Student: The target is a GPN-loop GTPase from Spirurina, possibly a single domain of it: MVVVRPPSKLQESIYSYVKYLDEIIGFFVVEDHIMQTESSLVTAAYKDQLWEMALHQVTTTMNSHFGGCLDVEMMLKMKKVILLFALTMKSYGFGIGSLYTLLQNFRDQYNEILMREYCAQFERDLENDNYTPITANDEKEFKAVVTQFPFYKRGMDQVIH

The starting minibinder is: MSSPFSVFSVEFVKFRAKRLLKIAKTEEGKELFRSLLKTLEENPSDESIRYAIRKSYEYVKSQ

The predicted pose of the binder on its target:
């Protein structure tokens, strides 16, 4: 059983995911209100069961749609959206442990993509910086250039050799 | 193709509106949910279902 229909993966807009999560918030705010007003109509056990099902759908959808995403900007936007969703549901008293796990995974994925892009950019900049003609002394000239960078480490010096 | 079952079924949304009617404290709230139920019974559609869901949320948020 599905609490709210997740967006199609063919959707290219973050707004469909925001709408999906907003509809889930609205659904559970109403259920919580009914429970708080008349607990015989919505029990805590019923509400908790529905919430666990919604959490499973949300985490499954997000992992499926973004688990292999290489778009740093999209990953950052989705992390912010999921965080806002988690904090909103926490404020209504819902358990958010699996959302924290999802956010950690998204953060780790985002950082890995960013690091790989930095490394690739740096390598391309070195290749395109053709100040010096190629000579038999390329190793010595490379060391002189690399040591001018403020973040150069001596360990990289040894690897290049 | 239709994905997993949705809580947006006409039957579920009508059931929720009946519960909200039962707990509404103002005549304005009761009239809202009577109107939503009438629409859902006479003209069930994706639009009327989503409208009922949105109005139910707005009502609850205003309480």
């Amino acid at each position: 059983m599905v609490v709210v229909r997740p967006p199609s993966k063919l959707q290219e807009s973050i707004y469909s995911y925001v709408k999906y999560l907003d509809e889930i918030i609205g659904f559970f705010v109403v259920e919580d209100h009914i429970m708080q007003t008349e607990s015989s109509l919505v029990t805590a056990a019923y509400k908790d069961q529905l919430w666990e099902m919604a959490l499973h759908q949300v985490t499954t959808t997000m992992n499926s749609h973004f688990g292999g995403c290489l778009d740093v900007e999209m990953m950052l936007k989705m992390k912010k959206v999921i965080l806002l969703f988690a904090l909103t549901m926490k404020s209504y008293g819902f358990g958010i442990g699996s959302l924290y796990t999802l956010l950690q995974n998204f953060r780790d994925q985002y950082n890995e993509i960013l690091m790989r892009e930095y490394c690739a950019q740096f390598e391309r900049d070195l290749e395109n910086d053709n100040y010096t003609p190629i000579t038999a002394n390329d190793e010595k000239e490379f060391k002189a250039v690399v040591t001018q960078f403020p973040f150069y480490k001596r360990g990289m010096d040894q690897v290049i050799h | 193709m239709s994905s997993p079952f949705s809580v947006f079924s006409v039957e579920f949304v009508k059931f929720r509106a009946k519960r909200l009617l039962k707990i509404a404290k103002t005549e304005e709230g009761k009239e809202l949910f009577r109107s939503l139920l009438k629409t859902l019974e006479e003209n069930p559609s994706d639009e009327s279902i989503r409208y009922a869901i949105r109005k139910s949320y707005e009502y609850v948020k205003s309480q």

Tutor: Every structure and effect here comes from comparing computed predictions, with nothing measured.

Student: Binder R16, in helix 1, touches target F27, V30 and E31, hydrogen-bonds to the F27 backbone and forms a salt bridge with E31. Hypothetically, would R16Y make binding worse or better?

Tutor: Worse, by prediction. The variant has no reliable binding pose, so its contacts are unknown. A rigid, uncharged ring probably cannot reproduce arginine's polar bonds.

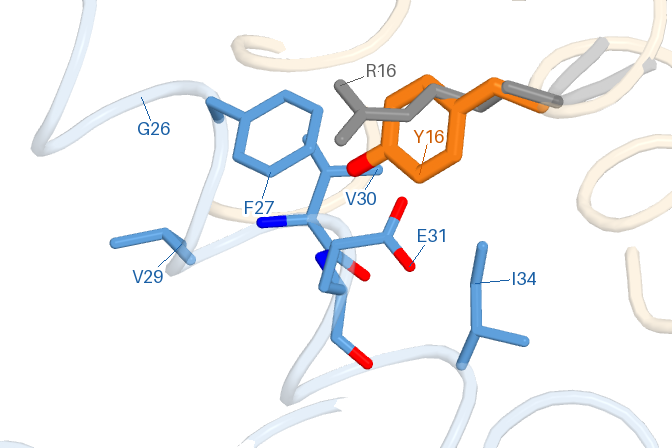
R16Y overlaid on the parent's pose near target F27, V30 and E31, with the old side chain gray, the new one orange and target residues blue. Only one of the repeated predictions is pictured each time, with dashes for its possible hydrogen bonds; the text counts only contacts that most of the models share.

Student: In binder helix 3, R50 pairs with target E23 but lies near the like-charged K19. How does R50H rank against the parent sequence?

Tutor: They look equivalent in the prediction. The binder shifts, H50 only grazes target V3, and binder I53 settles against V3 too. Losing an attraction and a repulsion together may cancel out.

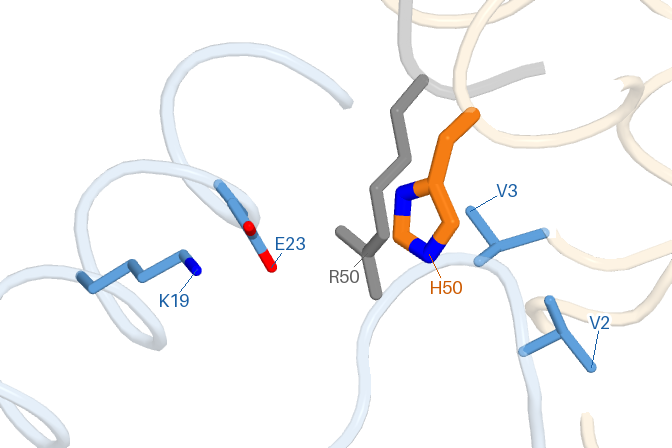
R50H with target V3, K19 and E23.

Student: Binder I23, in helix 1, rests against target I34 and T37. Does I23Y make a better or a worse binder?

Tutor: A worse one, as modelled, with no trustworthy placement. Tyrosine's broad ring may fit poorly where a compact aliphatic side chain meets the target helix.

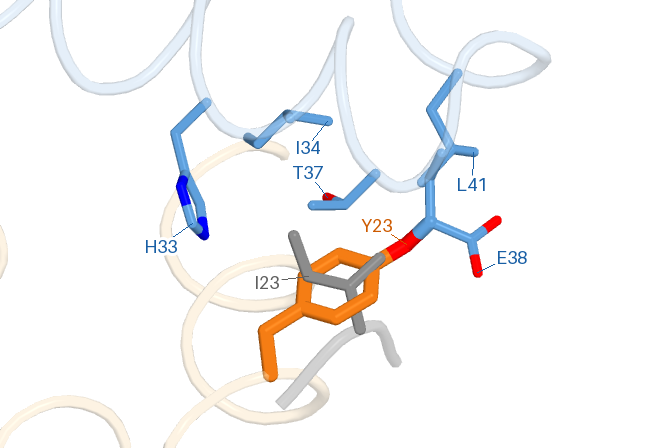
I23Y beside target I34, T37 and L41.

Student: If we swap in I23H at that same contact with I34 and T37, does the binder hold on any differently?

Tutor: Yes, it is predicted to lose a great deal of its hold, and the pose is again uncertain. Both rings seem ill suited here, and histidine also offers less nonpolar surface.

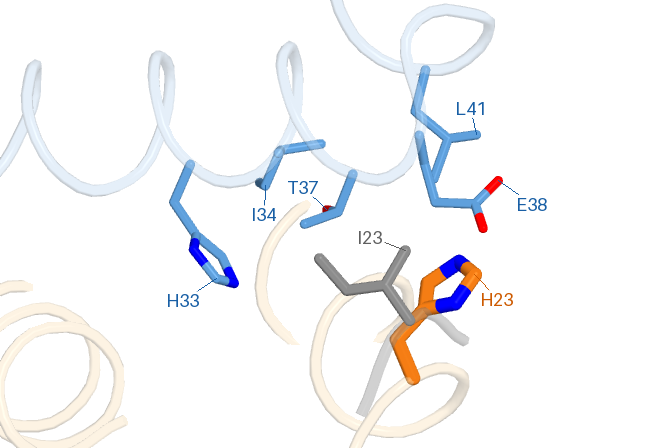
I23H beside target I34, T37 and L41.

Student: Suppose R16L replaces the arginine that bonds to target F27 and E31. What happens to binding?

Tutor: Predicted binding stays put. L16 lacks the polar bonds but still lies against F27, V30 and E31. The pose moves: binder R50 and I53 gain packing on target E23 and G26 respectively, while binder I23 leaves target I34. The new packing may offset the losses, so the salt bridge seems dispensable.

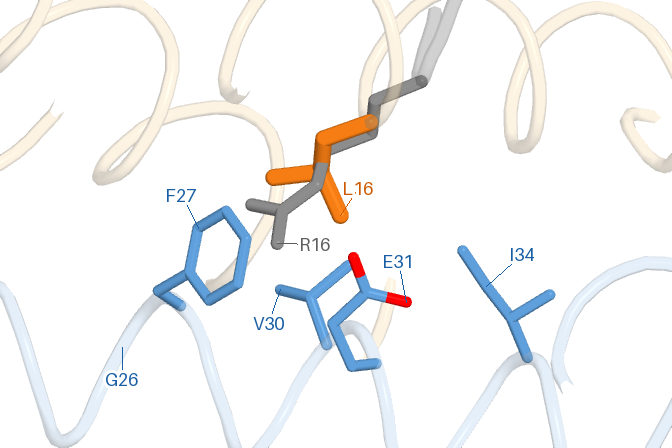
R16L with target F27, V30 and E31.

Student: Binder S56, in helix 3, only brushes target V30. Would S56L make binding worse or better?

Tutor: Far worse, the prediction says, and no dependable pose emerges. Serine's light contact may conceal a tight space, where a larger side chain would push the helices apart.

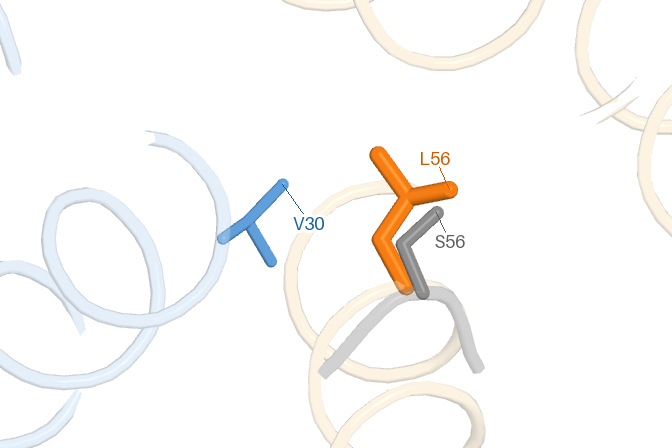
S56L near target V30.

Student: F5, in the binder's opening loop, skims target M1, V2 and V3. Which binds more strongly, F5L or the parent sequence?

Tutor: Neither, as computed. L5 makes no lasting contact with the target, which suggests the ring contributes little.

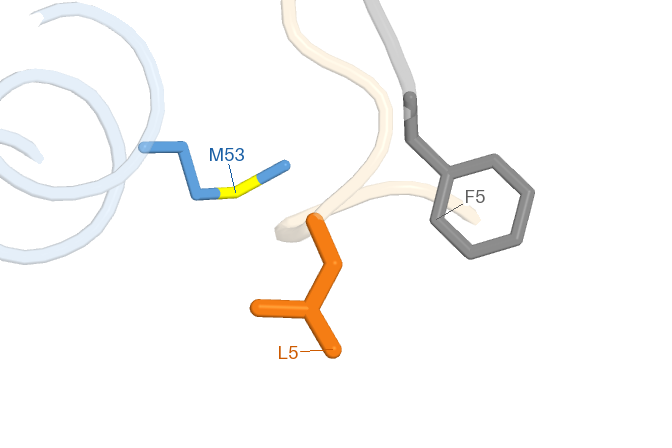
F5L near target M53, with the parent overlaid on the variant's pose.

Student: Does R16V, at the position facing target F27, V30 and E31, give a better or a worse binder?

Tutor: A much worse one, by prediction, without a settled pose. Since leucine is tolerated, lost charge alone is an unlikely explanation. Valine is shorter and branches next to the backbone, so it may reach the target poorly and weaken the helix.

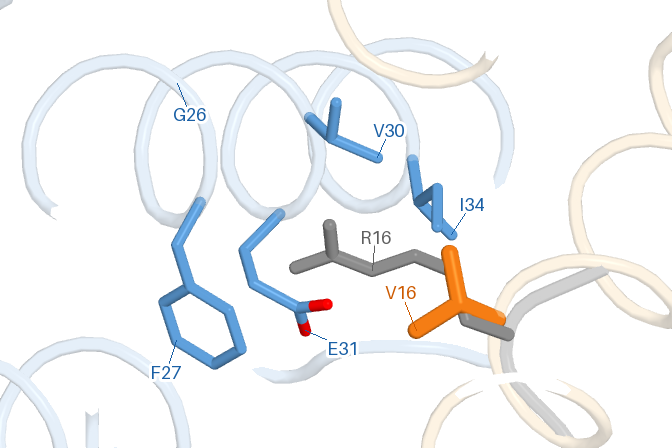
R16V overlaid on the parent's pose, with target F27, V30 and E31.

Student: If S56K replaces the serine at the edge of target V30, does the hold change?

Tutor: Yes, the modelled hold weakens sharply, and the binder cannot be placed with confidence. Leucine and lysine differ in chemistry but both outsize serine, so crowding is the likely common cause.

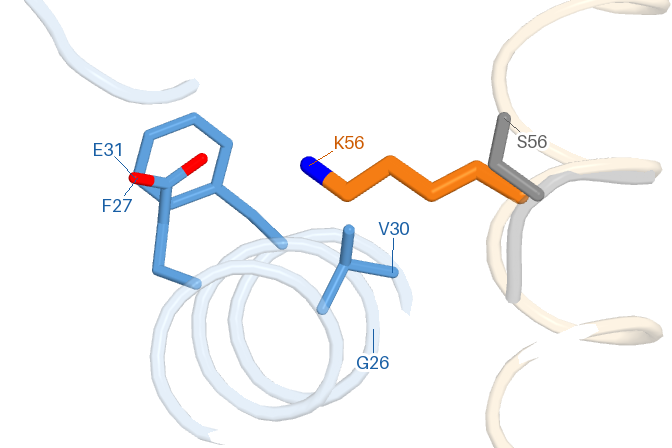
S56K overlaid on the parent's pose, with target F27, V30 and E31.

Student: Binder R19, in helix 1, forms a salt bridge with target E31, lies against I34 and L41, and hydrogen-bonds to the L41 backbone. What does R19H do to binding?

Tutor: Predicted binding decreases, and the pose becomes unreliable. Histidine is shorter and mostly neutral, so it probably cannot link the acidic side chain to that target loop.

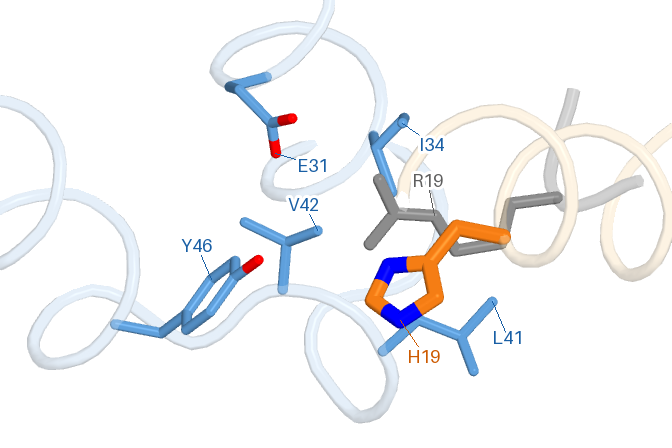
R19H with target E31, I34 and L41.

Student: Binder I53, in helix 3, has no persistent target contact. Would I53Q make binding worse or better?

Tutor: Better, in the prediction, so this variant becomes the parent sequence. Q53 has no persistent contact either, leaving the gain unexplained by the interface. Glutamine might suit the binder's own helix better, but that is a guess.

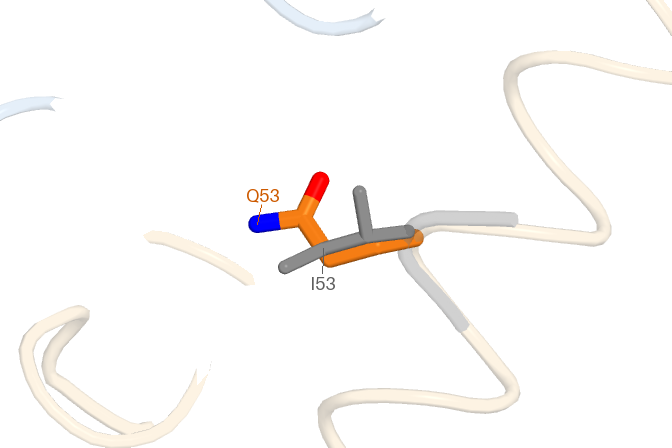
I53Q, with no target residue close enough to draw.

Student: P4, in the binder's opening loop, also lacks a regular partner on the target. How does P4S rank against the new parent sequence?

Tutor: Their predicted strengths look equivalent. S4 finds no partner either, and the extra backbone freedom appears to matter little.

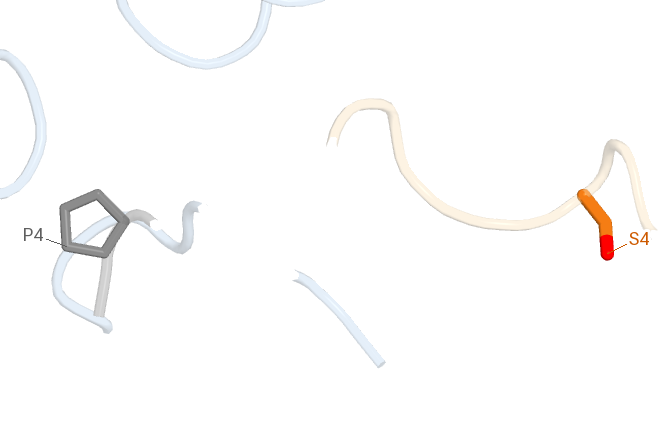
P4S, with the parent overlaid on the variant's pose and no target residue close enough to draw.

Student: Binder F12, in helix 1, leans on target F27. Is F12L a better or a worse binder?

Tutor: A better one, as modelled, and it joins I53Q in the parent sequence. L12 now meets target M1 and L50, while binder F15 gains contact with target Y46. A smaller side chain that remains hydrophobic may let this face of the helix settle more comfortably.

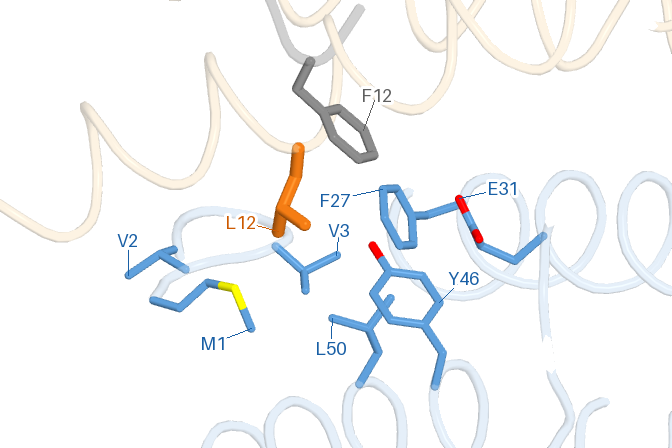
F12L with target M1, F27, Y46 and L50.

Student: Binder S2, near the start of the chain, makes no consistent target contact. With S2K, does the binder hold on differently?

Tutor: Not really; the computed hold is as before. K2 stays free of the target too, so its charge apparently has nothing to pair with.

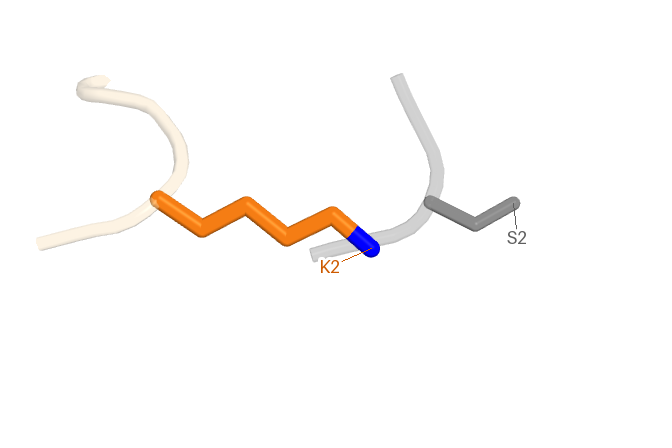
S2K, with the parent overlaid on the variant's pose and no target residue close enough to draw.

Student: In the current parent sequence, R16 still touches target F27 and V30, bonds to the F27 backbone and pairs with E31. What happens with R16Q?

Tutor: Predicted binding increases greatly, and the substitution is carried forward. Q16 keeps the packing and the backbone bond, and trades the salt bridge for a hydrogen bond to E31. The pose shifts: binder L12 leaves target L50, while binder V7 gains contact with target V4 and Y20 and hydrogen-bonds through its backbone to target E23. Glutamine, unbranched near the backbone like arginine and leucine, may preserve the polar bonds at a length that lets the opening loop dock.

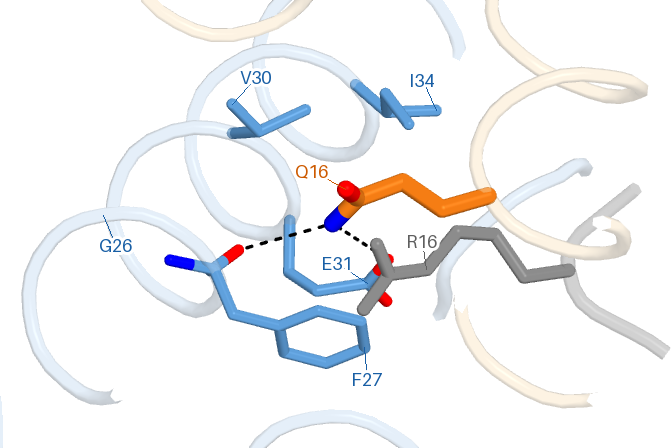
R16Q with target F27, V30 and E31.

Student: Binder L20, in helix 1, sits against target V30 and I34. Would L20V make binding worse or better?

Tutor: Neither, by prediction. V20 keeps I34 but no longer reaches V30. Neighbouring binder residues also cover V30, which may make the loss affordable.

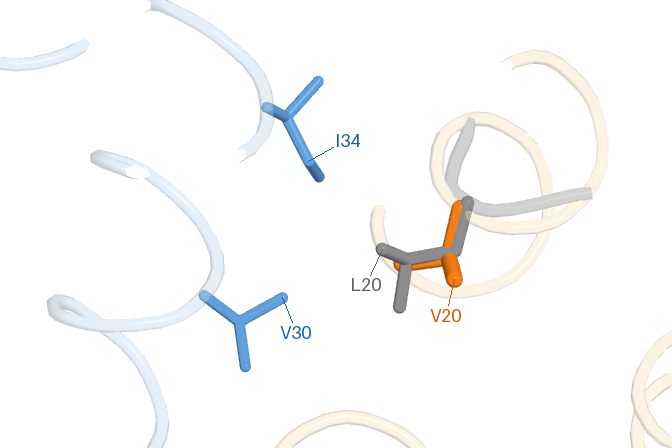
L20V with target V30 and I34.

Student: Binder R54, in helix 3, has only a glancing contact with target F151. Which binds more strongly, R54D or the parent sequence?

Tutor: Neither stands out in the prediction. D54 has no stable target contact. Elsewhere, binder F5 meets target P6 and P7, and the backbone of binder F8 bonds to target R5, with no net benefit. Position 54 seems too peripheral for its charge to matter much.

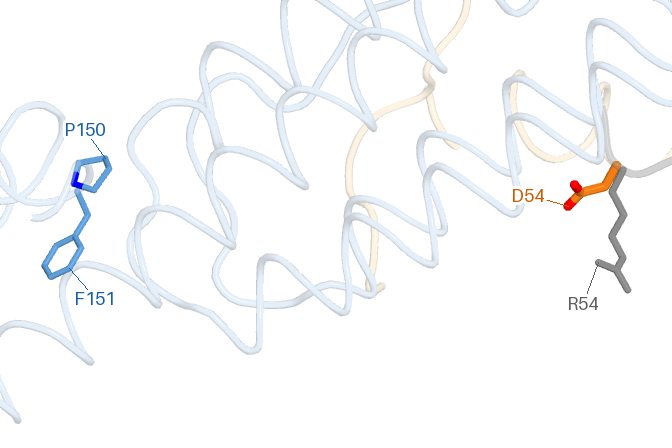
R54D near target P150 and F151.

Student: Binder R50 now lies against target E23 and K19, still close to the latter's positive charge. Does R50K make a better or a worse binder?

Tutor: Neither; the modelled binding stays comparable. K50 touches E23 but not K19, and binder V7 picks up target I24. With histidine also tolerated earlier, this position appears undemanding.

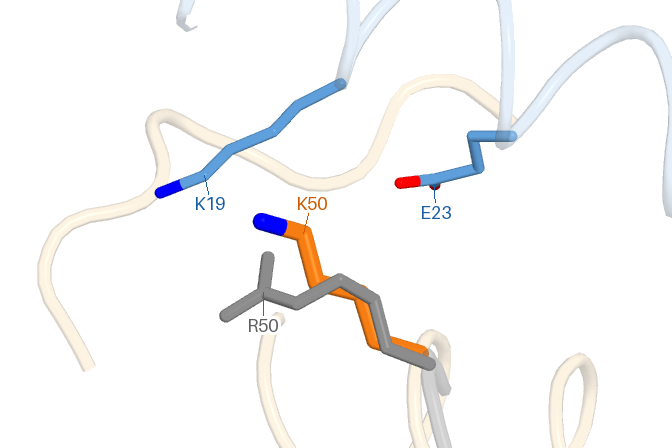
R50K with target K19 and E23.

Student: Binder Q16 touches target F27 and V30 and hydrogen-bonds to E31 and the F27 backbone. If we swap in Q16Y, does the hold change?

Tutor: Yes, it is predicted to weaken drastically, leaving no credible pose. Tyrosine fares badly here in both backgrounds, which suggests the site cannot accommodate a rigid ring.

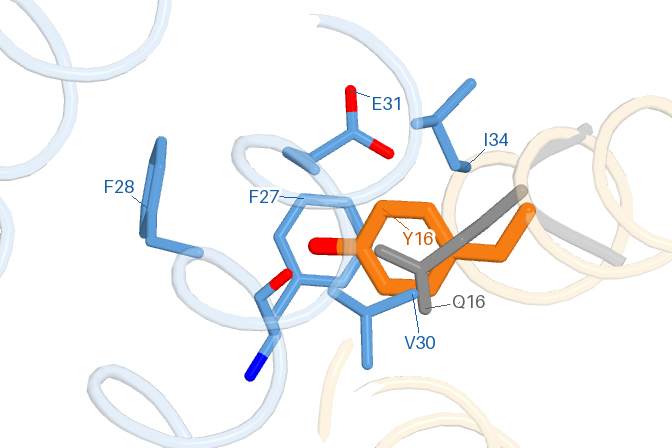
Q16Y overlaid on the parent's pose, with target F27, V30 and E31.

Student: Which design comes out best overall?

Tutor: The one carrying F12L/R16Q/I53Q. It is predicted to bind far better than the start, with a confidently modelled interface. Its sequence is: MSSPFSVFSVELVKFQAKRLLKIAKTEEGKELFRSLLKTLEENPSDESIRYAQRKSYEYVKSQ

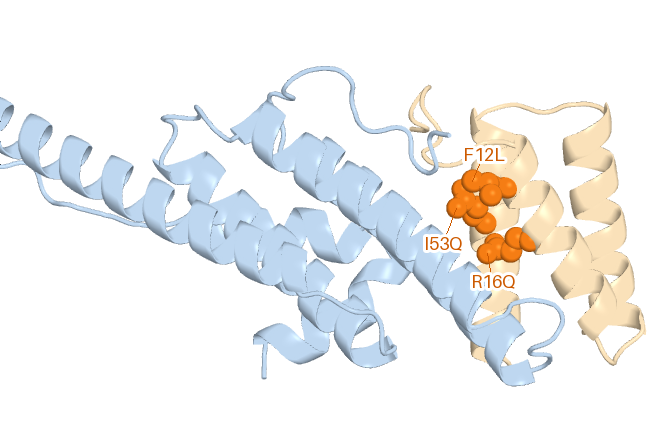
The whole final complex, with the target pale blue, the binder pale orange and the side chains that differ from the start as orange spheres.

Student: What does this target want from a binder?

Tutor: The predictions favor covering the largely hydrophobic helical face formed by target F27, V30 and I34, with polar bonds alongside it. At binder position 16, glutamine does best, bonding to the F27 backbone and E31. At 19, arginine beats histidine, linking target E31 to the L41 region. Aliphatic side chains suit the surrounding positions: leucine at 12, leucine or valine at 20, and isoleucine at 23, against target I34 and T37.

In binder helix 3, the predictions favor a small serine at 56, and glutamine at 53 for reasons the contacts do not reveal. Binder Y57 covers target G26, V29 and F151, and V60 covers V30 and H33. In the opening loop, binder V7 meets target V4, Y20 and E23, while F8 meets V4, I24, F27 and F28. These binder residues are never varied, so their importance is inferred from contacts alone.

Binder positions 2, 4, 5, 50 and 54 tolerate the substitutions tried, without gain. The predictions argue against tyrosine or valine at 16, histidine at 19, aromatic rings at 23, and large side chains at 56.